Substitutions in a nanobody modelled against a RelE/StbE family toxin

The target was an addiction module toxin of the RelE/StbE family, from an unclassified member of the Parcubacteria group.

Target sequence: MASVKWSEDALKDLGRIDFVIAERIAAKVTWLEENFADIVPEKLHRDLSGLYKLRVGDYRVEYSVRGDFIIIEAVGHRRDIYRS

Starting nanobody: QVQLQESGGGLVQAGDSLRLSCAASGRTDGPYVMGWFRQAPGKEREFVAASFARPKYADSVKGRFTISRNNAKNTVYLQMNSLKPEDTAVYYCVAGLLGLIRDPRDPSNYDYWGQGTQVTVSS

Here is the predicted structure of the unmutated complex.
Amino acid sequence: MASVKWSEDALKDLGRIDFVIAERIAAKVTWLEENFADIVPEKLHRDLSGLYKLRVGDYRVEYSVRGDFIIIEAVGHRRDIYRS
Amino acid sequence: QVQLQESGGGLVQAGDSLRLSCAASGRTDGPYVMGWFRQAPGKEREFVAASFARPKYADSVKGRFTISRNNAKNTVYLQMNSLKPEDTAVYYCVAGLLGLIRDPRDPSNYDYWGQGTQVTVSS
């Protein structure tokens, strides 16, 4: 079973986001953790940097997978992190 | 690390109101849900309320207690109306990282705890 870990940078990102939106993002990350085994091969897109992306409205969560852990690496508005 | 300081406890009579405050200070690693637990003598700590975007309450306090938050002051409040003798307890302010709280009623989900403020409700 996968377990989520939040990097220090991702927690700082989340703290800069409006609290209602940050709560929605955190809920979607919990959903990802709970459903990870069932959706990873079919629904995830991995970019050239080796990160996976999870969309939450106008925001996206960038994460990596390491063993049994889902590492949340960054959270940001889609336009602000689009150039990666 | 986060430091939490409660205030506003005291001795009141049944039916009275009381307002608790809790100020958070120190470094934060991310957004925190703040809330309240209480502990009566000889009993385990019991969930009271948590400041999610839609606040959560224990059934025993619904309709009587209201949690609110002032983000500019990093302060959470608990307005306690229609107090009963069974509300007598030490009230602890708590904080836990948003997204890591799996069960808001479980005290192990909150990393930071205040010293507590005594609320005594006499009949």

The site was a mostly helical surface running from target Glu8 to Glu33, together with Trp6 on a strand. Both chains are numbered sequentially, without an antibody numbering scheme. All structures and changes in binding described here were predicted by a model, and none was measured. Each mutant was made from the best design so far and compared with it. The starting nanobody had no reliable placement on the target.

Ser51Glu and Phe52Leu, in the binder's CDR2, left the predicted likelihood of binding about the same. Neither the added charge nor the smaller hydrophobic side chain produced a defined complex, and the starting sequence was kept.

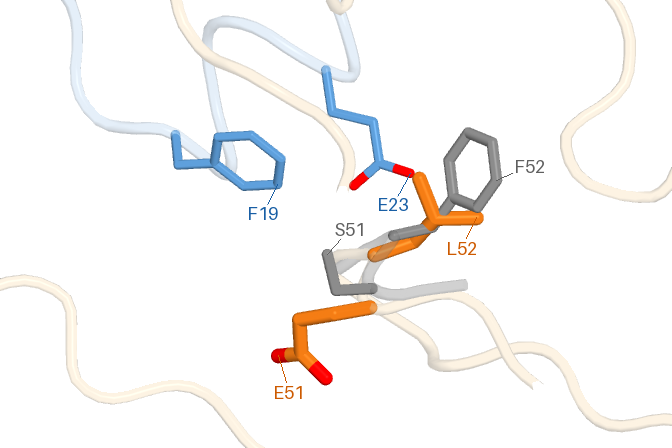
Ser51Glu and Phe52Leu near target Phe19 and Glu23, with old side chains gray, new ones orange and target residues blue. The close-ups each come from a single predicted structure, whose polar contacts are dashed; only those that persist from model to model count as bonds in the text.

Asp29Gln and Gly30Val, in CDR1, were strongly favored by the calculation. The nanobody now adopted a defined position, with Gln29 grazing target Lys12 and Gly15, and Val30 resting against target Leu11 and Lys12. Valine probably supplied nonpolar surface that glycine lacked, and may also have stiffened the loop. Both substitutions were carried forward.

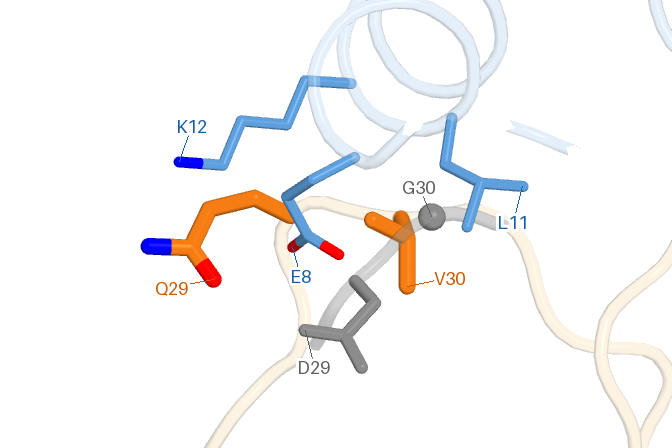
Asp29Gln and Gly30Val near target Glu8, Leu11 and Lys12, with the old binder overlaid on the new pose.

Leu97Ser with Arg102Lys, in CDR3, made binding much less likely by the model, and the placement became uncertain. Leu97 had lightly touched target Leu11, while Arg102 had lain against target Thr30 and formed a salt bridge with Glu33. Lysine keeps the charge but lacks arginine's reach and broad hydrogen-bonding head, although losing the leucine may also have mattered.

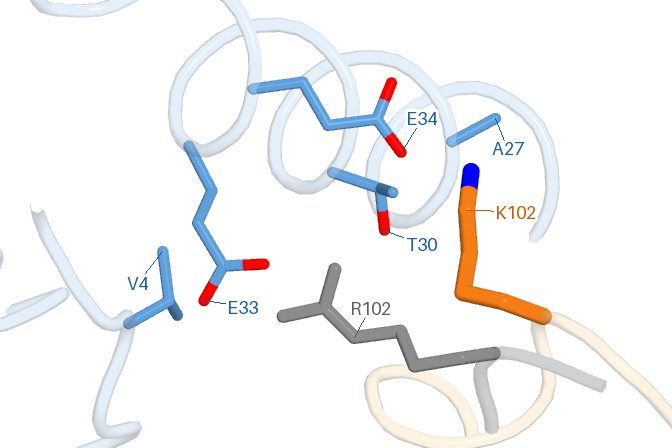
Arg102Lys overlaid on the earlier pose, near target Thr30, Glu33 and Glu34.

The calculation strongly disfavored Phe52Trp with Gly99Asp, finding no dependable complex. Phe52 had rested against target Glu23, and the backbone of Gly99, in CDR3, had hydrogen-bonded to target Trp6. Aspartate would bring a charge to that nonpolar neighborhood, and the larger ring at 52 may have fitted poorly.

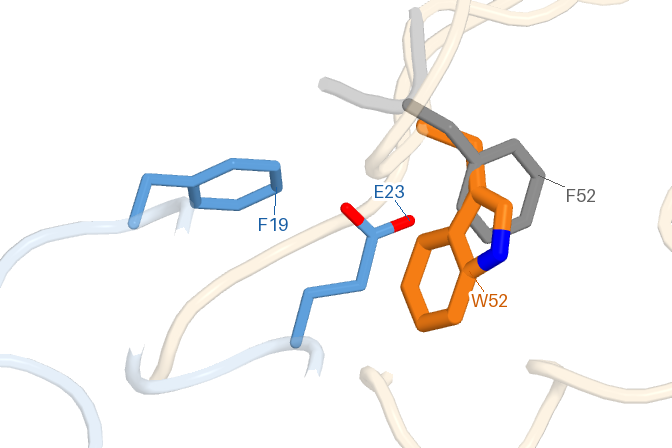
Phe52Trp overlaid on the earlier pose, near target Phe19 and Glu23.

With Ala53His and Arg102Asn, the nanobody was far less likely to bind, by the model, and lost its defined position. Ala53, in CDR2, had contacted target Val20 and made a backbone hydrogen bond to Glu23. Short, neutral asparagine could not reproduce the salt bridge to target Glu33, a plausible cause, though the pair was not separated.

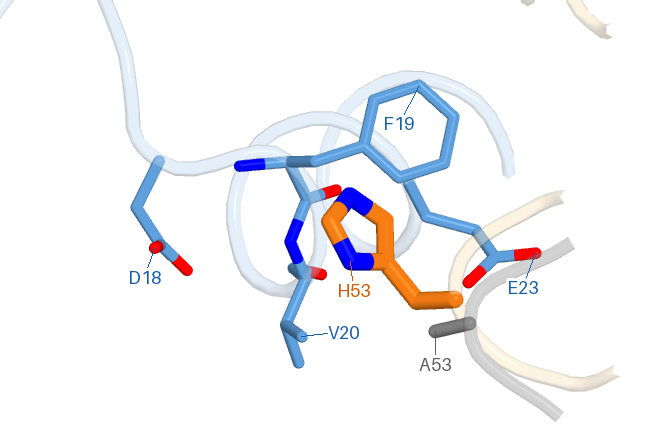
Ala53His overlaid on the earlier pose, near target Phe19, Val20 and Glu23.

Tyr32Val in CDR1 and Ser51Lys were together heavily disfavored by the calculation, leaving no reliable placement. Both original residues had only brushed target Phe19. Such light contacts did not explain the loss, which may have reflected altered loop shape.

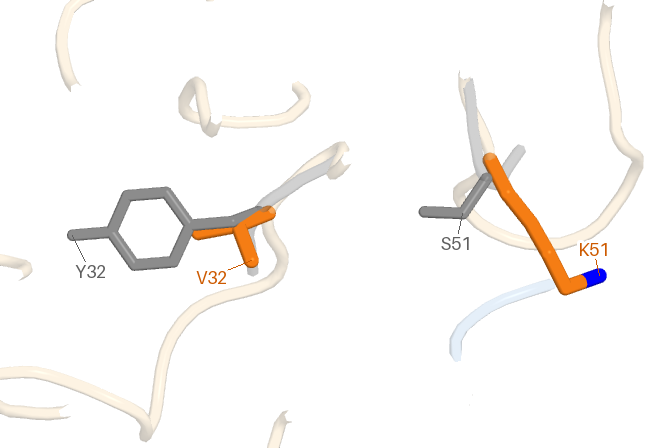
Tyr32Val and Ser51Lys overlaid on the earlier pose, with no target residue close enough to be drawn.

Gln29Asp with Phe52Tyr was neither favored nor disfavored, and was not kept. Asp29 formed a salt bridge with target Lys12, and Tyr52 lay against Glu23 as phenylalanine had. Binder Leu98 gained contact with target Ala26, while Ala53 lost Val20 and Arg102 lost Thr30. Since restoring aspartate had no evident cost, Val30 probably accounted for the earlier CDR1 gain.

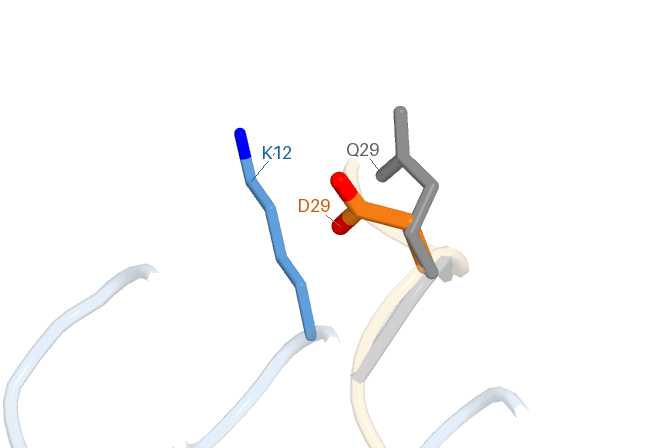
Gln29Asp beside target Lys12.

Pro31Leu and Gly99Arg sharply lowered the modelled likelihood of binding, and the complex was no longer well defined. Pro31, in CDR1, had sat against target Leu14 and Gly15. Leucine may have disturbed that fit, while arginine placed a long, charged side chain where glycine had approached target Trp6.

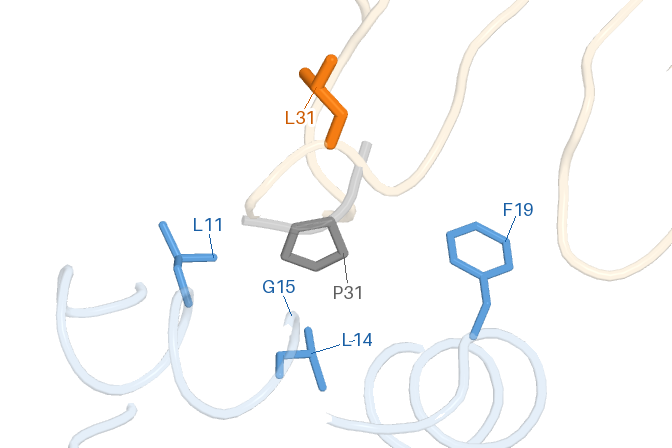
Pro31Leu overlaid on the earlier pose, near target Leu11, Leu14, Gly15 and Phe19.

Arg27Asp with Ala53His was disfavored by the calculation. Arg27, in CDR1, had formed a salt bridge with target Glu8, whereas aspartate, sharing the glutamate's charge, made no lasting contact. Binder Arg102 also left target Thr30. His53 preserved alanine's contacts with Val20 and Glu23, so the charge reversal was the likelier cause.

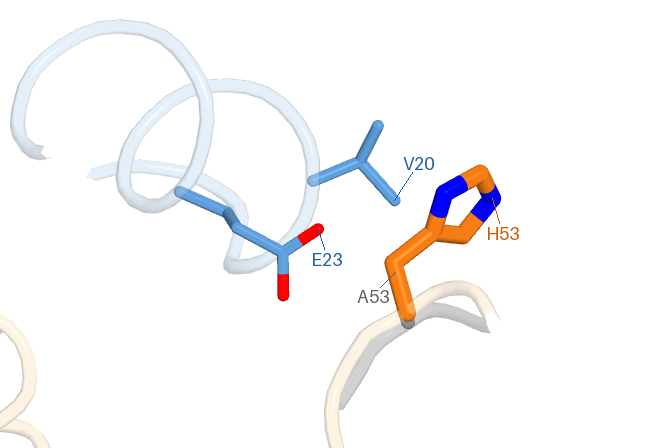
Ala53His beside target Val20 and Glu23.

Ala53Phe and Gly99Val gave a mutant more likely to bind, by the model. Phe53 kept the contact with target Val20 and the backbone hydrogen bond to Glu23. Position 99 exchanged its backbone hydrogen bond for nonpolar contact with target Trp6 and Leu11, and binder Leu98 reached Ala26. A small hydrophobic side chain appeared to suit that patch, although phenylalanine may have contributed. This became the best design so far.

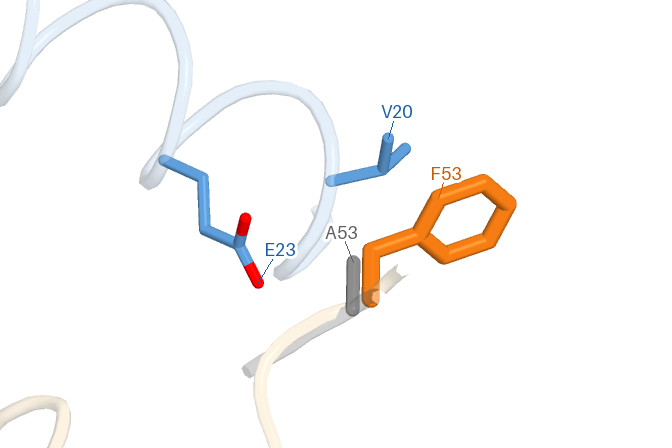
Ala53Phe beside target Val20 and Glu23.

Phe52Tyr combined with Val99Trp was strongly disfavored, and the model could not place the mutant with confidence. Tyrosine had already been tolerated against target Glu23. The likelier problem was tryptophan, probably too bulky for the space valine had occupied beside target Trp6 and Leu11.

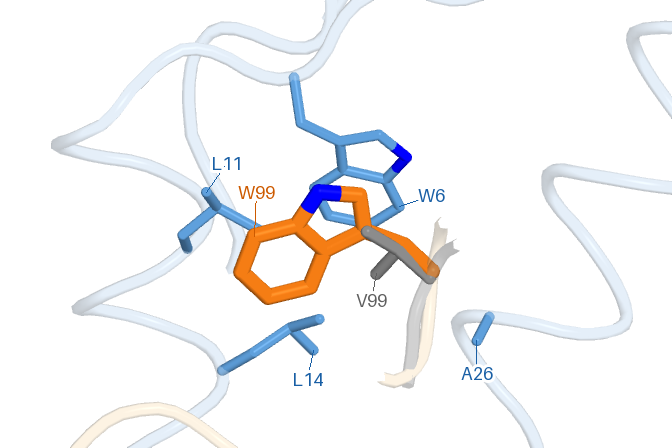
Val99Trp overlaid on the earlier pose, near target Trp6, Leu11, Leu14 and Ala26.

For Leu98Thr with Arg102Asn, predicted binding became far less likely and the placement was lost. Leu98, in CDR3, had nestled among target Phe19, Ala22, Glu23 and Ala26. Shorter, more polar threonine would cover less of this largely nonpolar surface, and asparagine again removed the charge facing target Glu33.

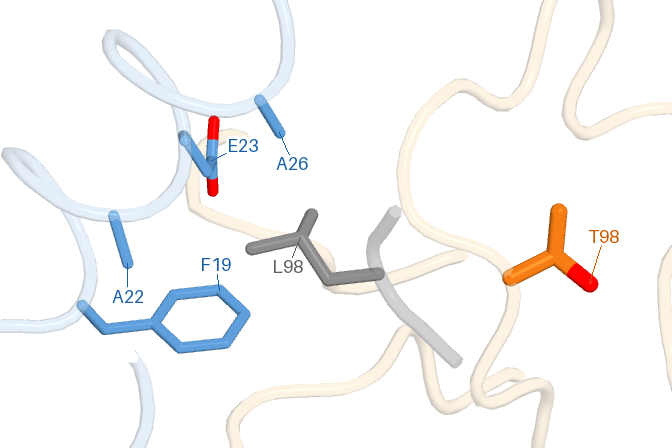
Leu98Thr overlaid on the earlier pose, near target Phe19, Ala22, Glu23 and Ala26.

The calculation disfavored Phe52Ser with Phe53Leu. Leu53 retained the contacts with target Val20 and Glu23, but Ser52 only skimmed Glu23, where the aromatic ring had lain against it. Reduced coverage of the glutamate side chain may explain the decline.

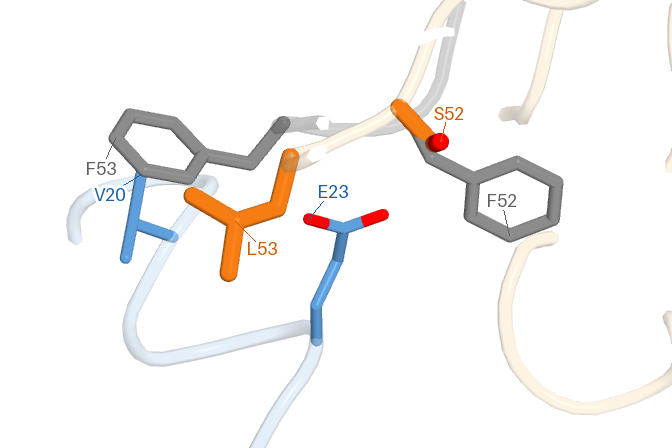
Phe52Ser and Phe53Leu near target Val20 and Glu23.

Pro31Thr with Phe53His was favored by the calculation. Proline had touched target Leu14, Gly15 and Phe19; threonine stayed against Phe19 and hydrogen-bonded to the Leu14 backbone. His53 kept the earlier contacts and added close contact and a second hydrogen bond with target Glu23, a natural partner for its polar ring. Although binder Leu98 lost touch with Phe19, both substitutions were carried forward.

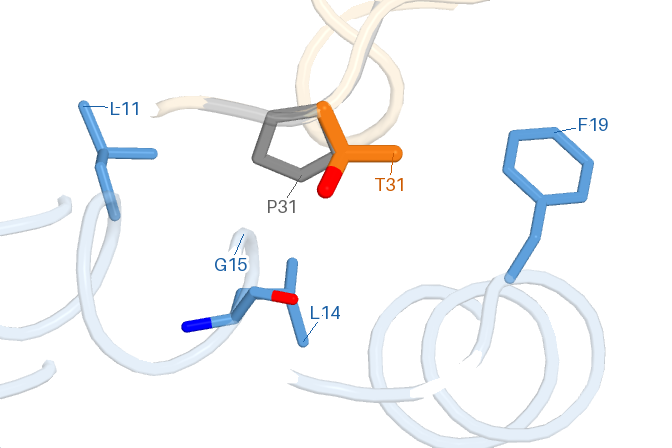
Pro31Thr near target Leu11, Leu14, Gly15 and Phe19.

Val30Leu and Arg102Ser left the nanobody much less likely to bind, by the model. Leu30 still met target Leu11 and Lys12, but Ser102 made no stable contact in place of the salt bridge to Glu33. Binder His53 also lost its added interactions with Glu23. The missing arginine was the more probable cause, consistent with the other mutants at that position.

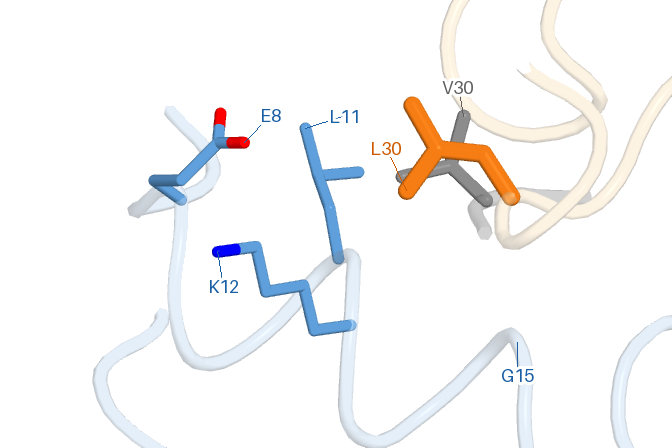
Val30Leu near target Glu8, Leu11, Lys12 and Gly15.

Gln29Asp and Thr31Pro made little difference to the calculation and were not retained. Asp29 lay against target Lys12 as glutamine had. Pro31 gave up the hydrogen bond but recovered contact with Leu14 and Gly15, while binder Leu98 regained Phe19. This suggested that His53 had supplied more of the preceding gain than Thr31.

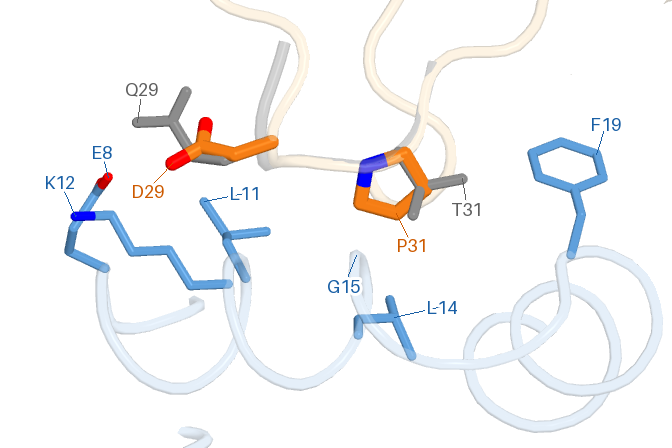
Gln29Asp and Thr31Pro near target Lys12, Leu14, Gly15 and Phe19.

Phe52Thr with Leu98Trp was heavily disfavored by the calculation, which yielded no trustworthy placement. Threonine removed the ring beside target Glu23, while tryptophan probably crowded the helix surface at Ala22, Glu23 and Ala26 that leucine had fitted. Either could have been responsible.

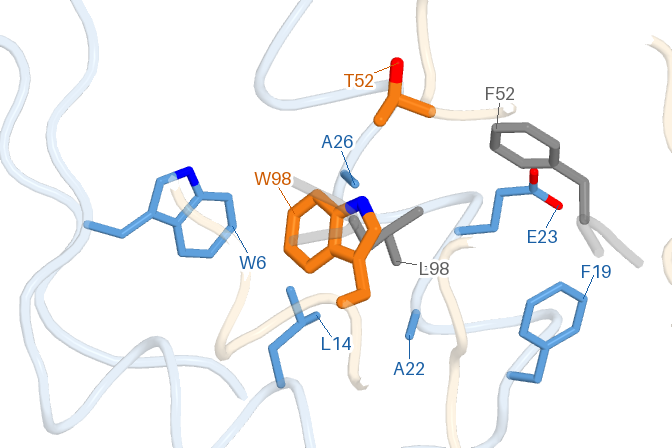
Phe52Thr and Leu98Trp overlaid on the earlier pose, near target Phe19, Ala22, Glu23 and Ala26.

With Arg27Gln and Val99Ile, binding was far less likely, by the model. Neutral Gln27 lost the salt bridge to target Glu8 and found no steady partner, whereas Ile99 still contacted Trp6 and Leu11. The drop exceeded that seen with Arg27Asp, so isoleucine may have contributed, though the contacts did not show how.

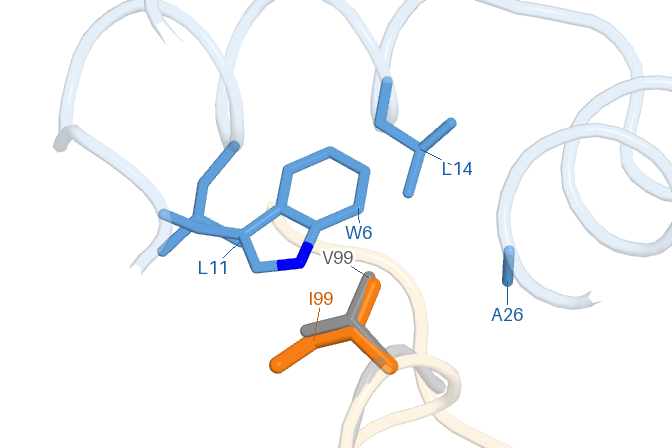
Val99Ile near target Trp6, Leu11, Leu14 and Ala26.

The best design overall carried Asp29Gln, Gly30Val, Pro31Thr, Ala53His and Gly99Val. It had a confidently modelled interface and was predicted to be far more likely to bind than the starting nanobody.

Final sequence: QVQLQESGGGLVQAGDSLRLSCAASGRTQVTYVMGWFRQAPGKEREFVAASFHRPKYADSVKGRFTISRNNAKNTVYLQMNSLKPEDTAVYYCVAGLLVLIRDPRDPSNYDYWGQGTQVTVSS

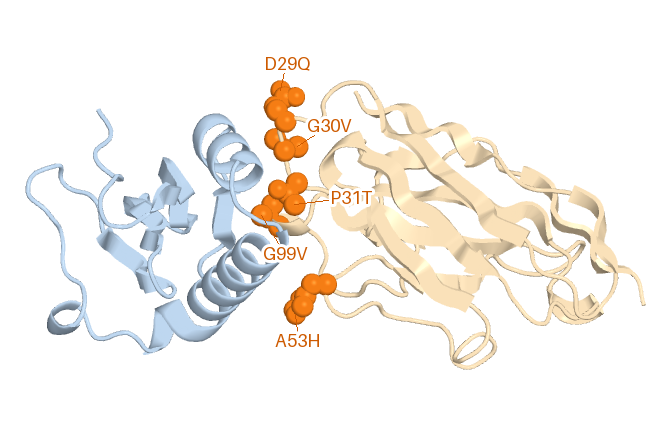
The final complex, with the target pale blue, the binder pale orange and side chains that differ from the start as orange spheres.

The predictions favored a hydrophobic center flanked by salt bridges, although substitutions came in pairs and individual roles remain inferences. In the center, they favored compact nonpolar binder residues: Val30 against target Leu11 and Lys12, Val99 against Trp6 and Leu11, and Leu98 against Ala22, Glu23 and Ala26. Target Glu23 was best served by phenylalanine or tyrosine at binder position 52 and a hydrogen-bonding histidine at 53. On the flanks, binder Arg27 paired with target Glu8 and Arg102 with Glu33, and every mutant replacing either was disfavored, even with lysine at 102. Position 29 accepted glutamine or aspartate, and position 31 threonine or proline. The predictions argued against losing either arginine, placing charge or anything larger than valine at 99, using threonine or tryptophan at 98, and shrinking 52 to a small polar residue.